Scientist: The target is a chalcone isomerase-like protein from Ectothiorhodosinus mongolicus: MITRAKKVWFAPLALMLMLSSSLGAVSMIPSNQDLVLKSSGTATWMRFVRVYDAALFAPSDARVEQVLQKDVPLSLKIEYLIGVSADNIVKAADVALARQHGPEVLDRYSTHIQRLHQSYQSTEPGDRYRLDYRPGEGISLWFNDQYLVSINDDKFARLYVGIWLGEQPLSERLRTALLNWED

The starting nanobody, numbered sequentially, is: QVQLVESGGGLAKPGGSLRLSCVATGTFDRILLAGWYRQAPGKDRELVAEITYDGSTNYADSVKGRFTISRDDAKNAVYLQMSDLKSEDTAVYYCNILTGDAEIRGGAEREYWGQGTRVTVSS

A model of the two together, with the target as the first chain:
């Protein structure tokens, strides 16, 4: 008699339901609306030509180390001060990526790079880009508050954010400014 | 990797001449902006002269008419001809090179500094 009830009982380790759902709780990814201004800097060409201003947004309680580890959401807002062609925006990104990564890594993400880079548009003074990063999800790109594209690959997203914030970045001077947070 | 090899420093008398050379080696697109900076004892590093990829030049007021910057893109070399040297020209001179693409606006530039070459002008 007991053995039958216990067999049904062990089927509830189908009641593993309780363990699985509880243990499946991970930290909530913060929304972009929780992001605050942390730093800003200017990208230049030929040392003297101001090309764009950049501002880095992250959660109010974030530390700069968490941004470097890509452990928190971030938003990079870029306002162009001059006109730059879409092709030259893409070329600048490609130069930084080639500096940072080998051809095998870039080939792995070539479809993602192509899709993202196809979305770039030429700028006029005052045009704005926003790049949003969400840990575990990916990146999205916005131009003058209009959605352009999302790439839902966290490993690629970390790689792409590295253009501004990684080692051997697009601009060492801009990276230094973006990582210089007031406490 | 880009490396800068500087030469041509040394001792000169007032009114004398020296020619500094800076050769960039390694893999890069082109030299966009090159220049010479100097740092005298107890002073901040200052621009002496610079030359753009299109040949435009800029000089510090203290050296105008006495110094000439030039470049040889076939050799990836930058030169500073110093004439009518003065004791105030005594400093360590540093080559500075900015590499990149002339059409890309908004980054992708890399800056390199030489190790410095000493120029001493003494009577």
């Amino acid at each position: 008699m007991i053995t039958r009830a216990k067999k049904v009982w062990f089927a509830p380790l189908a009641l593993m339901l309780m363990l699985s759902s509880s243990l499946g709780a991970v930290s909530m990814i913060p929304s972009n609306q929780d992001l605050v201004l942390k730093s800003s800097g200017t990208a230049t060409w030929m040392r003297f030509v101001r090309v764009y201003d950049a501002a880095l947004f992250a959660p109010s309680d974030a530390r700069v180390e968490q941004v470097l580890q890509k452990d928190v959401p971030l938003s990079l807002k870029i306002e162009y001060l001059i006109g730059v062609s879409a092709d030259n925006i893409v070329k600048a990104a490609d130069v930084a990526l080639a500096r940072q990564h080998g051809p095998e890594v870039l080939d792995r993400y070539s479809t993602h790079i192509q899709r993202l880079h196809q979305s770039y548009q030429s700028t006029e003074p005052g045009d704005r880009y926003r790049l949003d990063y969400r840990p575990g999800e990916g990146i999205s790109l916005w131009f003058n508050d209009q959605y352009l594209v999302s790439i839902n690959d966290d490993k690629f997203a970390r790689l792409y954010v590295g253009i501004w914030l990684g080692e051997q970045p697009l601009s060492e001077r801009l990276r230094t400014a973006l990582l210089n947070w007031e406490d | 990797q880009v490396q800068l090899v500087e030469s041509g420093g040394g001792l000169a008398k007032p009114g004398g001449s020296l020619r500094l050379s800076c050769v960039a080696t390694g893999t890069f697109d082109r030299i966009l902006l090159a220049g010479w900076y100097r740092q005298a004892p107890g002073k901040d590093r200052e621009l002496v002269a610079e030359i753009t990829y299109d040949g435009s030049t800029n000089y510090a007021d203290s050296v105008k008419g006495r110094f000439t910057i030039s470049r040889d893109d076939a050799k990836n070399a930058v030169y500073l001809q110093m004439s009518d040297l003065k004791s105030e020209d005594t400093a360590v001179y540093y080559c500075n090179i900015l590499t990149g693409d002339a059409e890309i606006r908004g980054g992708a530039e890399r800056e390199y500094w030489g190790q410095g070459t000493r120029v001493t002008v003494s009577s």

Colleague: All the structures and binding effects here are predicted by computation rather than measured.

Scientist: What does L32M/T52A do, in the binder's CDR1 and CDR2?

Colleague: It ranks about level with the start, which remains the running best. The longer methionine keeps leucine's contact with target M46 and also reaches target W45, while the small alanine almost loses M46. The gain and loss may cancel.

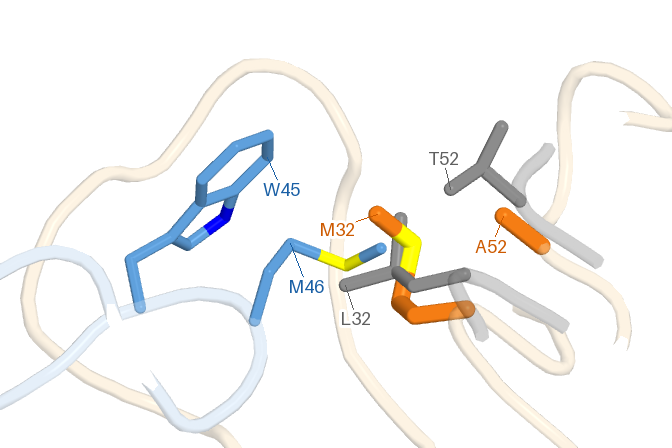
L32M/T52A beside target W45 and M46, with old side chains gray, new ones orange and target residues blue. Each close-up shows one of several predicted models, with close polar atoms joined by dashes; a bond that most other predictions lack is treated as absent in the text.

Scientist: And L32I/T52I, with I104V in CDR3?

Colleague: That design is less likely to bind, by the model. Both new isoleucines still meet target M46, and valine keeps the contacts with target K91 and A92. However, position 104 loses its backbone hydrogen bond to target W45, and binder A108 leaves A92. A shifted CDR3 may be responsible.

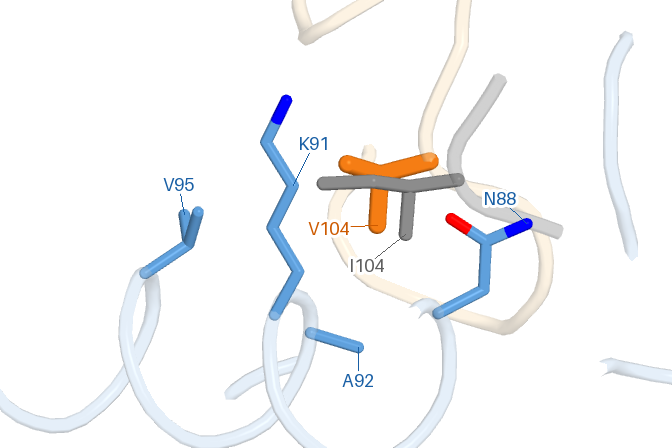
I104V near target N88, K91, A92 and V95.

Scientist: What about I104F/R110Q/E111W, all in CDR3?

Colleague: It ranks far lower, and the model cannot place the binder reliably. The mutations put a ring where I104 meets a target helix and remove the salt bridges from binder R110 and E111 to target E172 and R47, respectively. Any of these could matter.

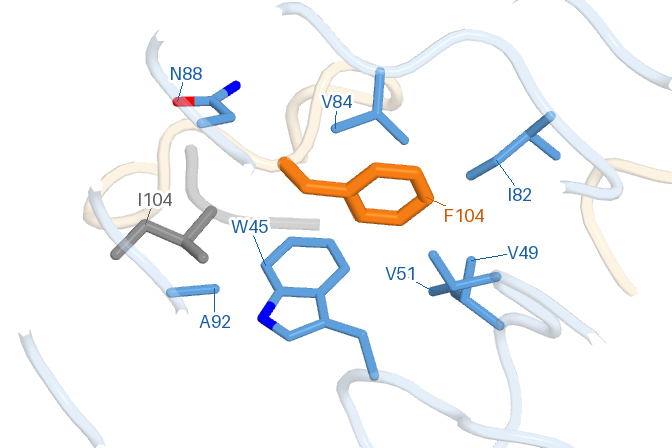
I104F among target residues including W45, V51, N88 and A92.

Scientist: How does L32F/L98Q/E111D fare?

Colleague: It is predicted to impair binding severely, again leaving the pose uncertain. Both original leucines rest against target M46; one becomes bulkier and the other polar. Aspartate keeps the charge of binder E111 but has less reach toward target R47. Their effects can't be separated.

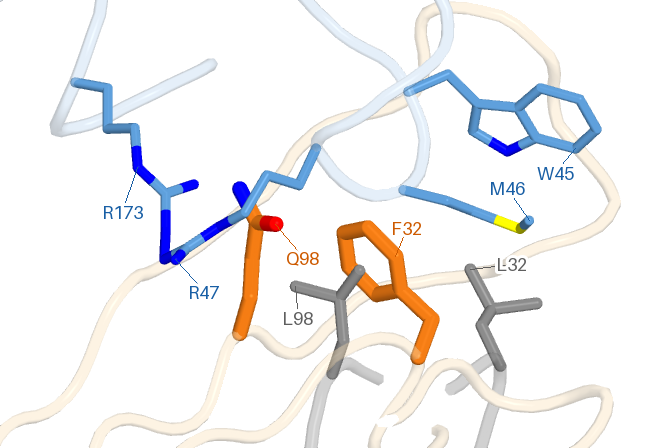
L32F/L98Q near target W45, M46, R47 and R173.

Scientist: What happens with L33R/I104P?

Colleague: The predicted effect is negative. In CDR1, arginine hydrogen-bonds to the backbone of target M46 and contacts F48, but it brings positive charge next to target R47, where leucine was neutral. Proline, which has no backbone NH, loses the hydrogen bond to target W45 and trades K91 and A92 for W45 and I82. Repulsion and a rearranged CDR3 are both plausible costs.

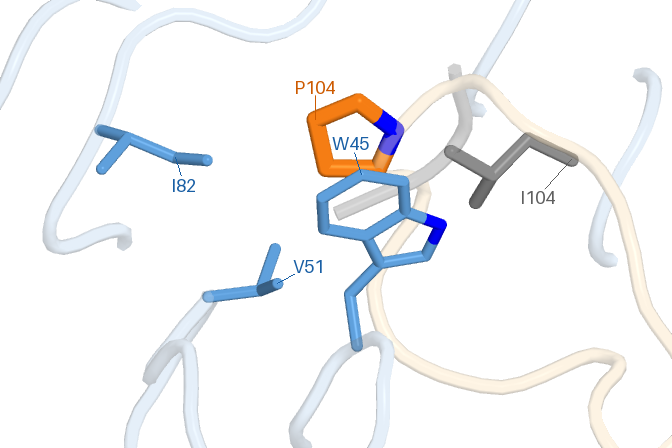
I104P near target W45, V51 and I82, with the old binder laid onto the new pose.

Scientist: And D101N/I104V/A108G, within CDR3?

Colleague: Predicted binding is essentially unchanged, so we keep the start. Position 101 stays peripheral. This time valine preserves the hydrogen bond to target W45 along with the K91 and A92 contacts, so it can be tolerated. Glycine swaps alanine's contact with A92 for a backbone hydrogen bond to target L170, and binder E103 gains a salt bridge to K91, without net benefit.

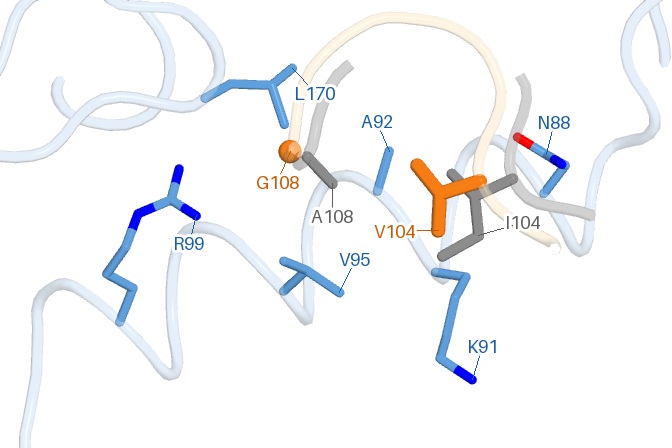
I104V/A108G near target K91, A92, R99 and L170.

Scientist: What does A102P/R105I do in the same loop?

Colleague: It is computed to be favorable and becomes the running best. Arginine lay against target W45 and V84; isoleucine sits against W45 and V51, and its backbone hydrogen-bonds to target N88, which binder E103 releases. A branched hydrocarbon probably suits this nonpolar patch better than a charged side chain. Proline, like alanine, only grazes W45, though it may help by stiffening the loop.

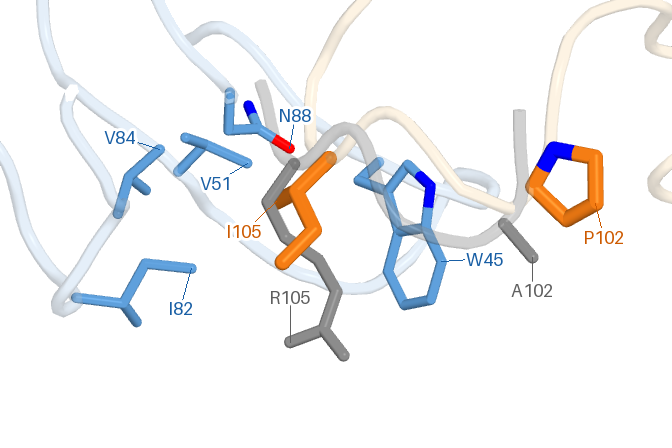
A102P/R105I near target W45, V51, V84 and N88.

Scientist: From there, what about L32W/N96F?

Colleague: It ranks lower. Tryptophan contacts target M46 just as leucine does. In CDR3, phenylalanine lies against target R47 but cannot make asparagine's hydrogen bond to it. That loss may be the cost, despite a new backbone hydrogen bond between binder P102 and target W45.

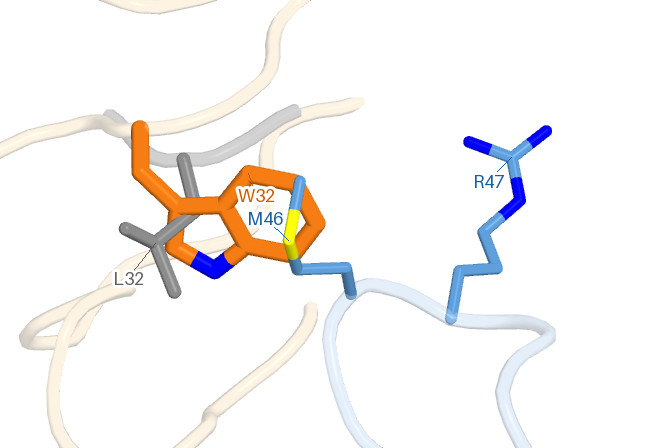
L32W beside target M46 and R47.

Scientist: And L33G/E111Q?

Colleague: The pair is predicted to impair binding. Glycine gives up most of leucine's contact with target R47. In the running best, binder E111 forms salt bridges with target R47 and R173, which neutral glutamine cannot replace. Both mutations take a partner from R47, and contacts gained elsewhere apparently don't compensate.

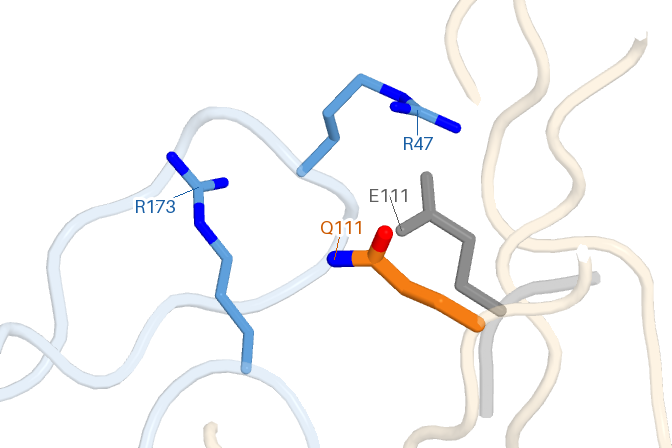
E111Q near target R47 and R173.

Scientist: What does T99V do by itself?

Colleague: The predicted effect is neutral, and it isn't kept. Neither threonine nor the similarly shaped valine makes a lasting contact with the target from this CDR3 position.

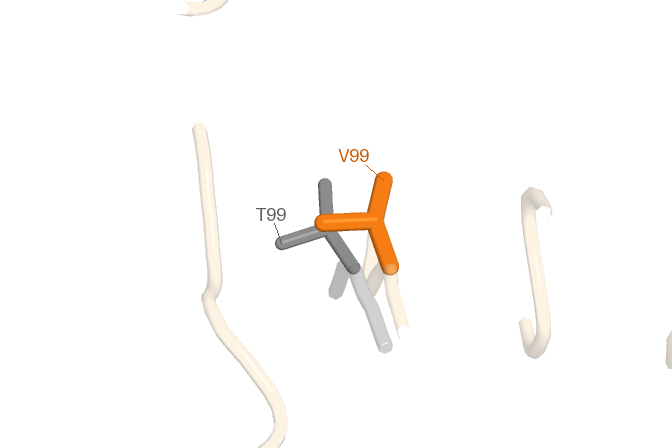
T99V, with no target residue close enough to draw.

Scientist: How about L33Y/I104S/G106W?

Colleague: By the model, it is less likely to bind. Tyrosine adds target F48 to the R47 contact, and tryptophan reaches target V51, Y52, A92 and L170, where glycine made little contact. But serine loses isoleucine's packing and backbone hydrogen bond, and binder I105 comes away from target V51 and N88. The small polar serine, the bulky tryptophan or both may unseat the loop.

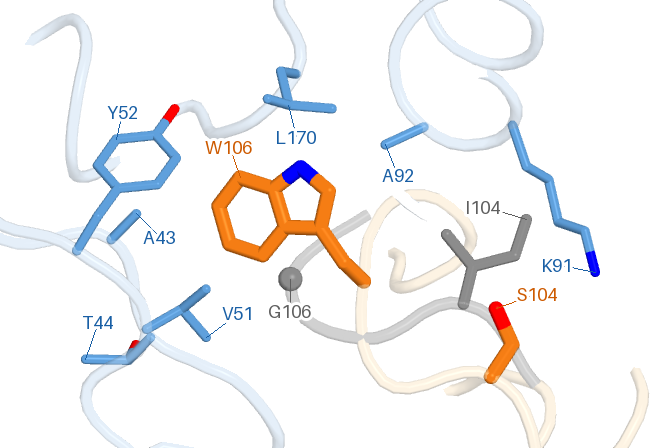
I104S/G106W near target V51, Y52, K91, A92 and L170.

Scientist: And A108G on its own?

Colleague: It is predicted to improve binding and becomes the running best. Glycine keeps the backbone hydrogen bond to target R99 but loses alanine's contact with target V95 and its hydrogen bond to L170, so the contacts don't explain the gain. Glycine's backbone freedom may suit this version of the loop; the earlier step containing it had different neighbors and showed no net change.

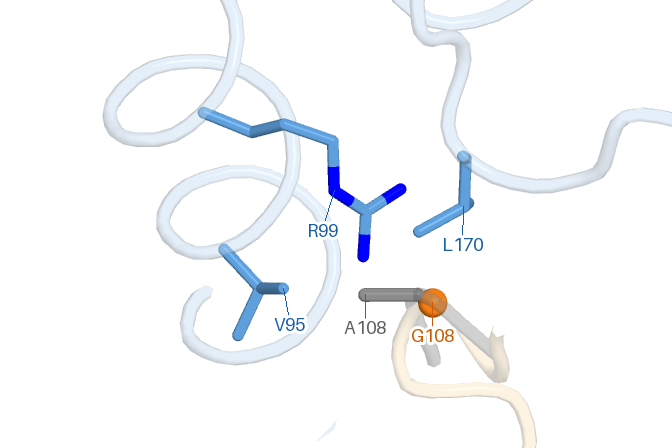
A108G near target V95, R99 and L170.

Scientist: What comes of N96D/I104R?

Colleague: The predicted effect is strongly negative, with no dependable pose. Aspartate might seem a natural partner for target R47, which asparagine hydrogen-bonds to. But arginine replaces the compact I104 with a long, positive side chain beside target K91. I suspect that mutation, though this step doesn't isolate it.

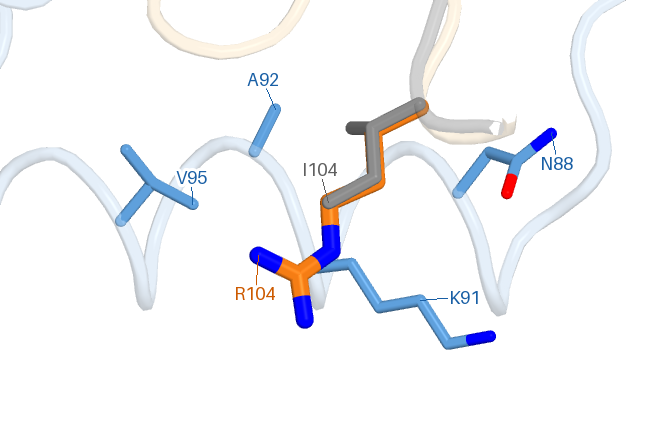
I104R near target N88, K91, A92 and V95.

Scientist: What about L33F/E50W/R110L, one in each CDR?

Colleague: It ranks higher, and all three carry forward. Phenylalanine extends leucine's R47 contact to target M46 and F48, although binder L32 leaves M46. Tryptophan meets F48 where glutamate had no stable contact in the running best, and the binder's framework L47 joins it. Leucine at 110 keeps the contact with target R99 without arginine's like charge. Covering a hydrophobic loop and easing repulsion could both contribute.

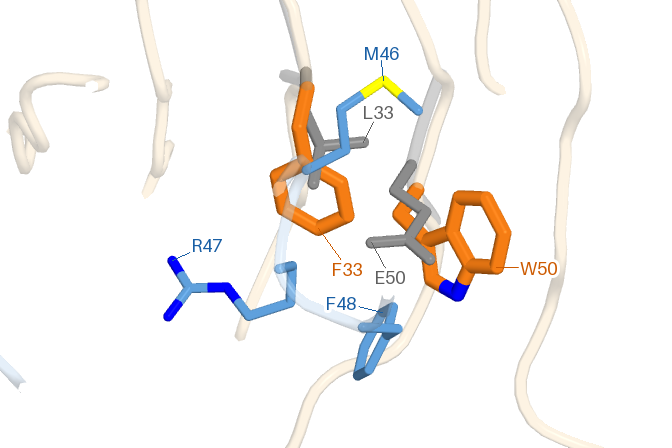
L33F/E50W beside target M46, R47 and F48.

Scientist: And I104Y alone?

Colleague: It is computed to be highly unfavorable. Tyrosine contacts target N88 and K91 but loses A92 and the backbone hydrogen bond to W45. Binder I105 also leaves target V51, and binder F33 and L47 lose target M46 and F48, respectively. The ring seems too large for this site, disturbing the wider interface despite some new contacts.

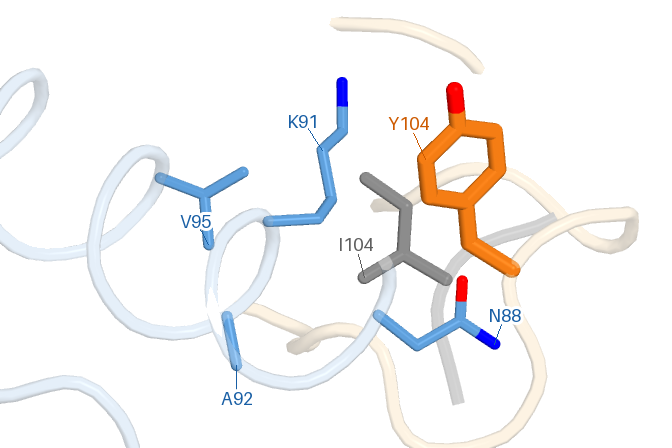
I104Y near target N88, K91, A92 and V95.

Scientist: What does G106V/L110P do?

Colleague: It ranks much lower. Valine presses against target W45 and L170, which glycine only brushes. Proline gives up most of leucine's contact with target R99, and binder G108 loses its hydrogen bond there. Both mutations restrict the backbone, so either might distort CDR3.

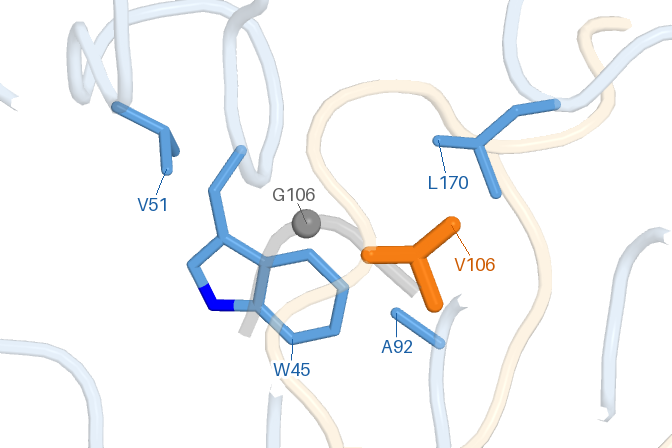
G106V near target W45, V51, A92 and L170.

Scientist: Which design is best overall?

Colleague: The one carrying L33F/E50W/A102P/R105I/A108G/R110L. It ranks far above the start, and its predicted interface is confident: QVQLVESGGGLAKPGGSLRLSCVATGTFDRILFAGWYRQAPGKDRELVAWITYDGSTNYADSVKGRFTISRDDAKNAVYLQMSDLKSEDTAVYYCNILTGDPEIIGGGELEYWGQGTRVTVSS

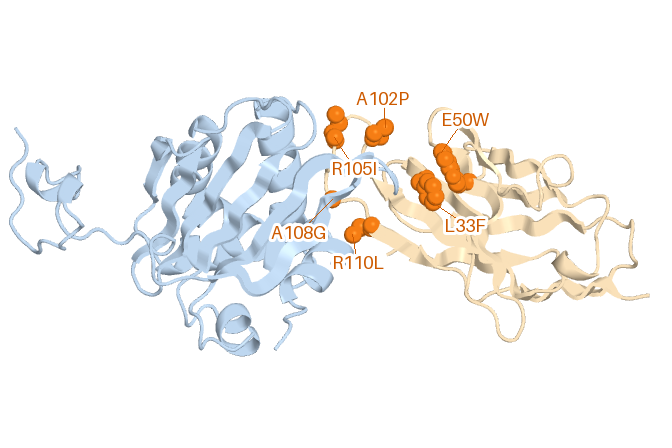
The final complex, with the target pale blue, the binder pale orange and side chains that differ from the start as orange spheres.

Scientist: So what does this target want from a binder?

Colleague: The predictions favor compact hydrophobic side chains at binder positions 104 and 105. I104 meets target K91 and A92, I105 meets W45 and V51, and their backbones hydrogen-bond to W45 and N88, respectively. Glycine is preferred at 108, and both designs that replace G106 rank lower, though other mutations accompany those changes.

Around the target's M46, R47 and F48 loop, they favor aromatic residues at binder 33 and 50, supported by Y53 and L98. The target's arginines are served by binder N96 hydrogen-bonding to R47, E111 bridging R47 and R173, and an uncharged L110 against R99.

They argue most clearly against bulk at binder 104. With less certainty, since those mutations come in combinations, they also disfavor polar residues or proline there, positive charge beside target R47, and replacing binder N96 or E111.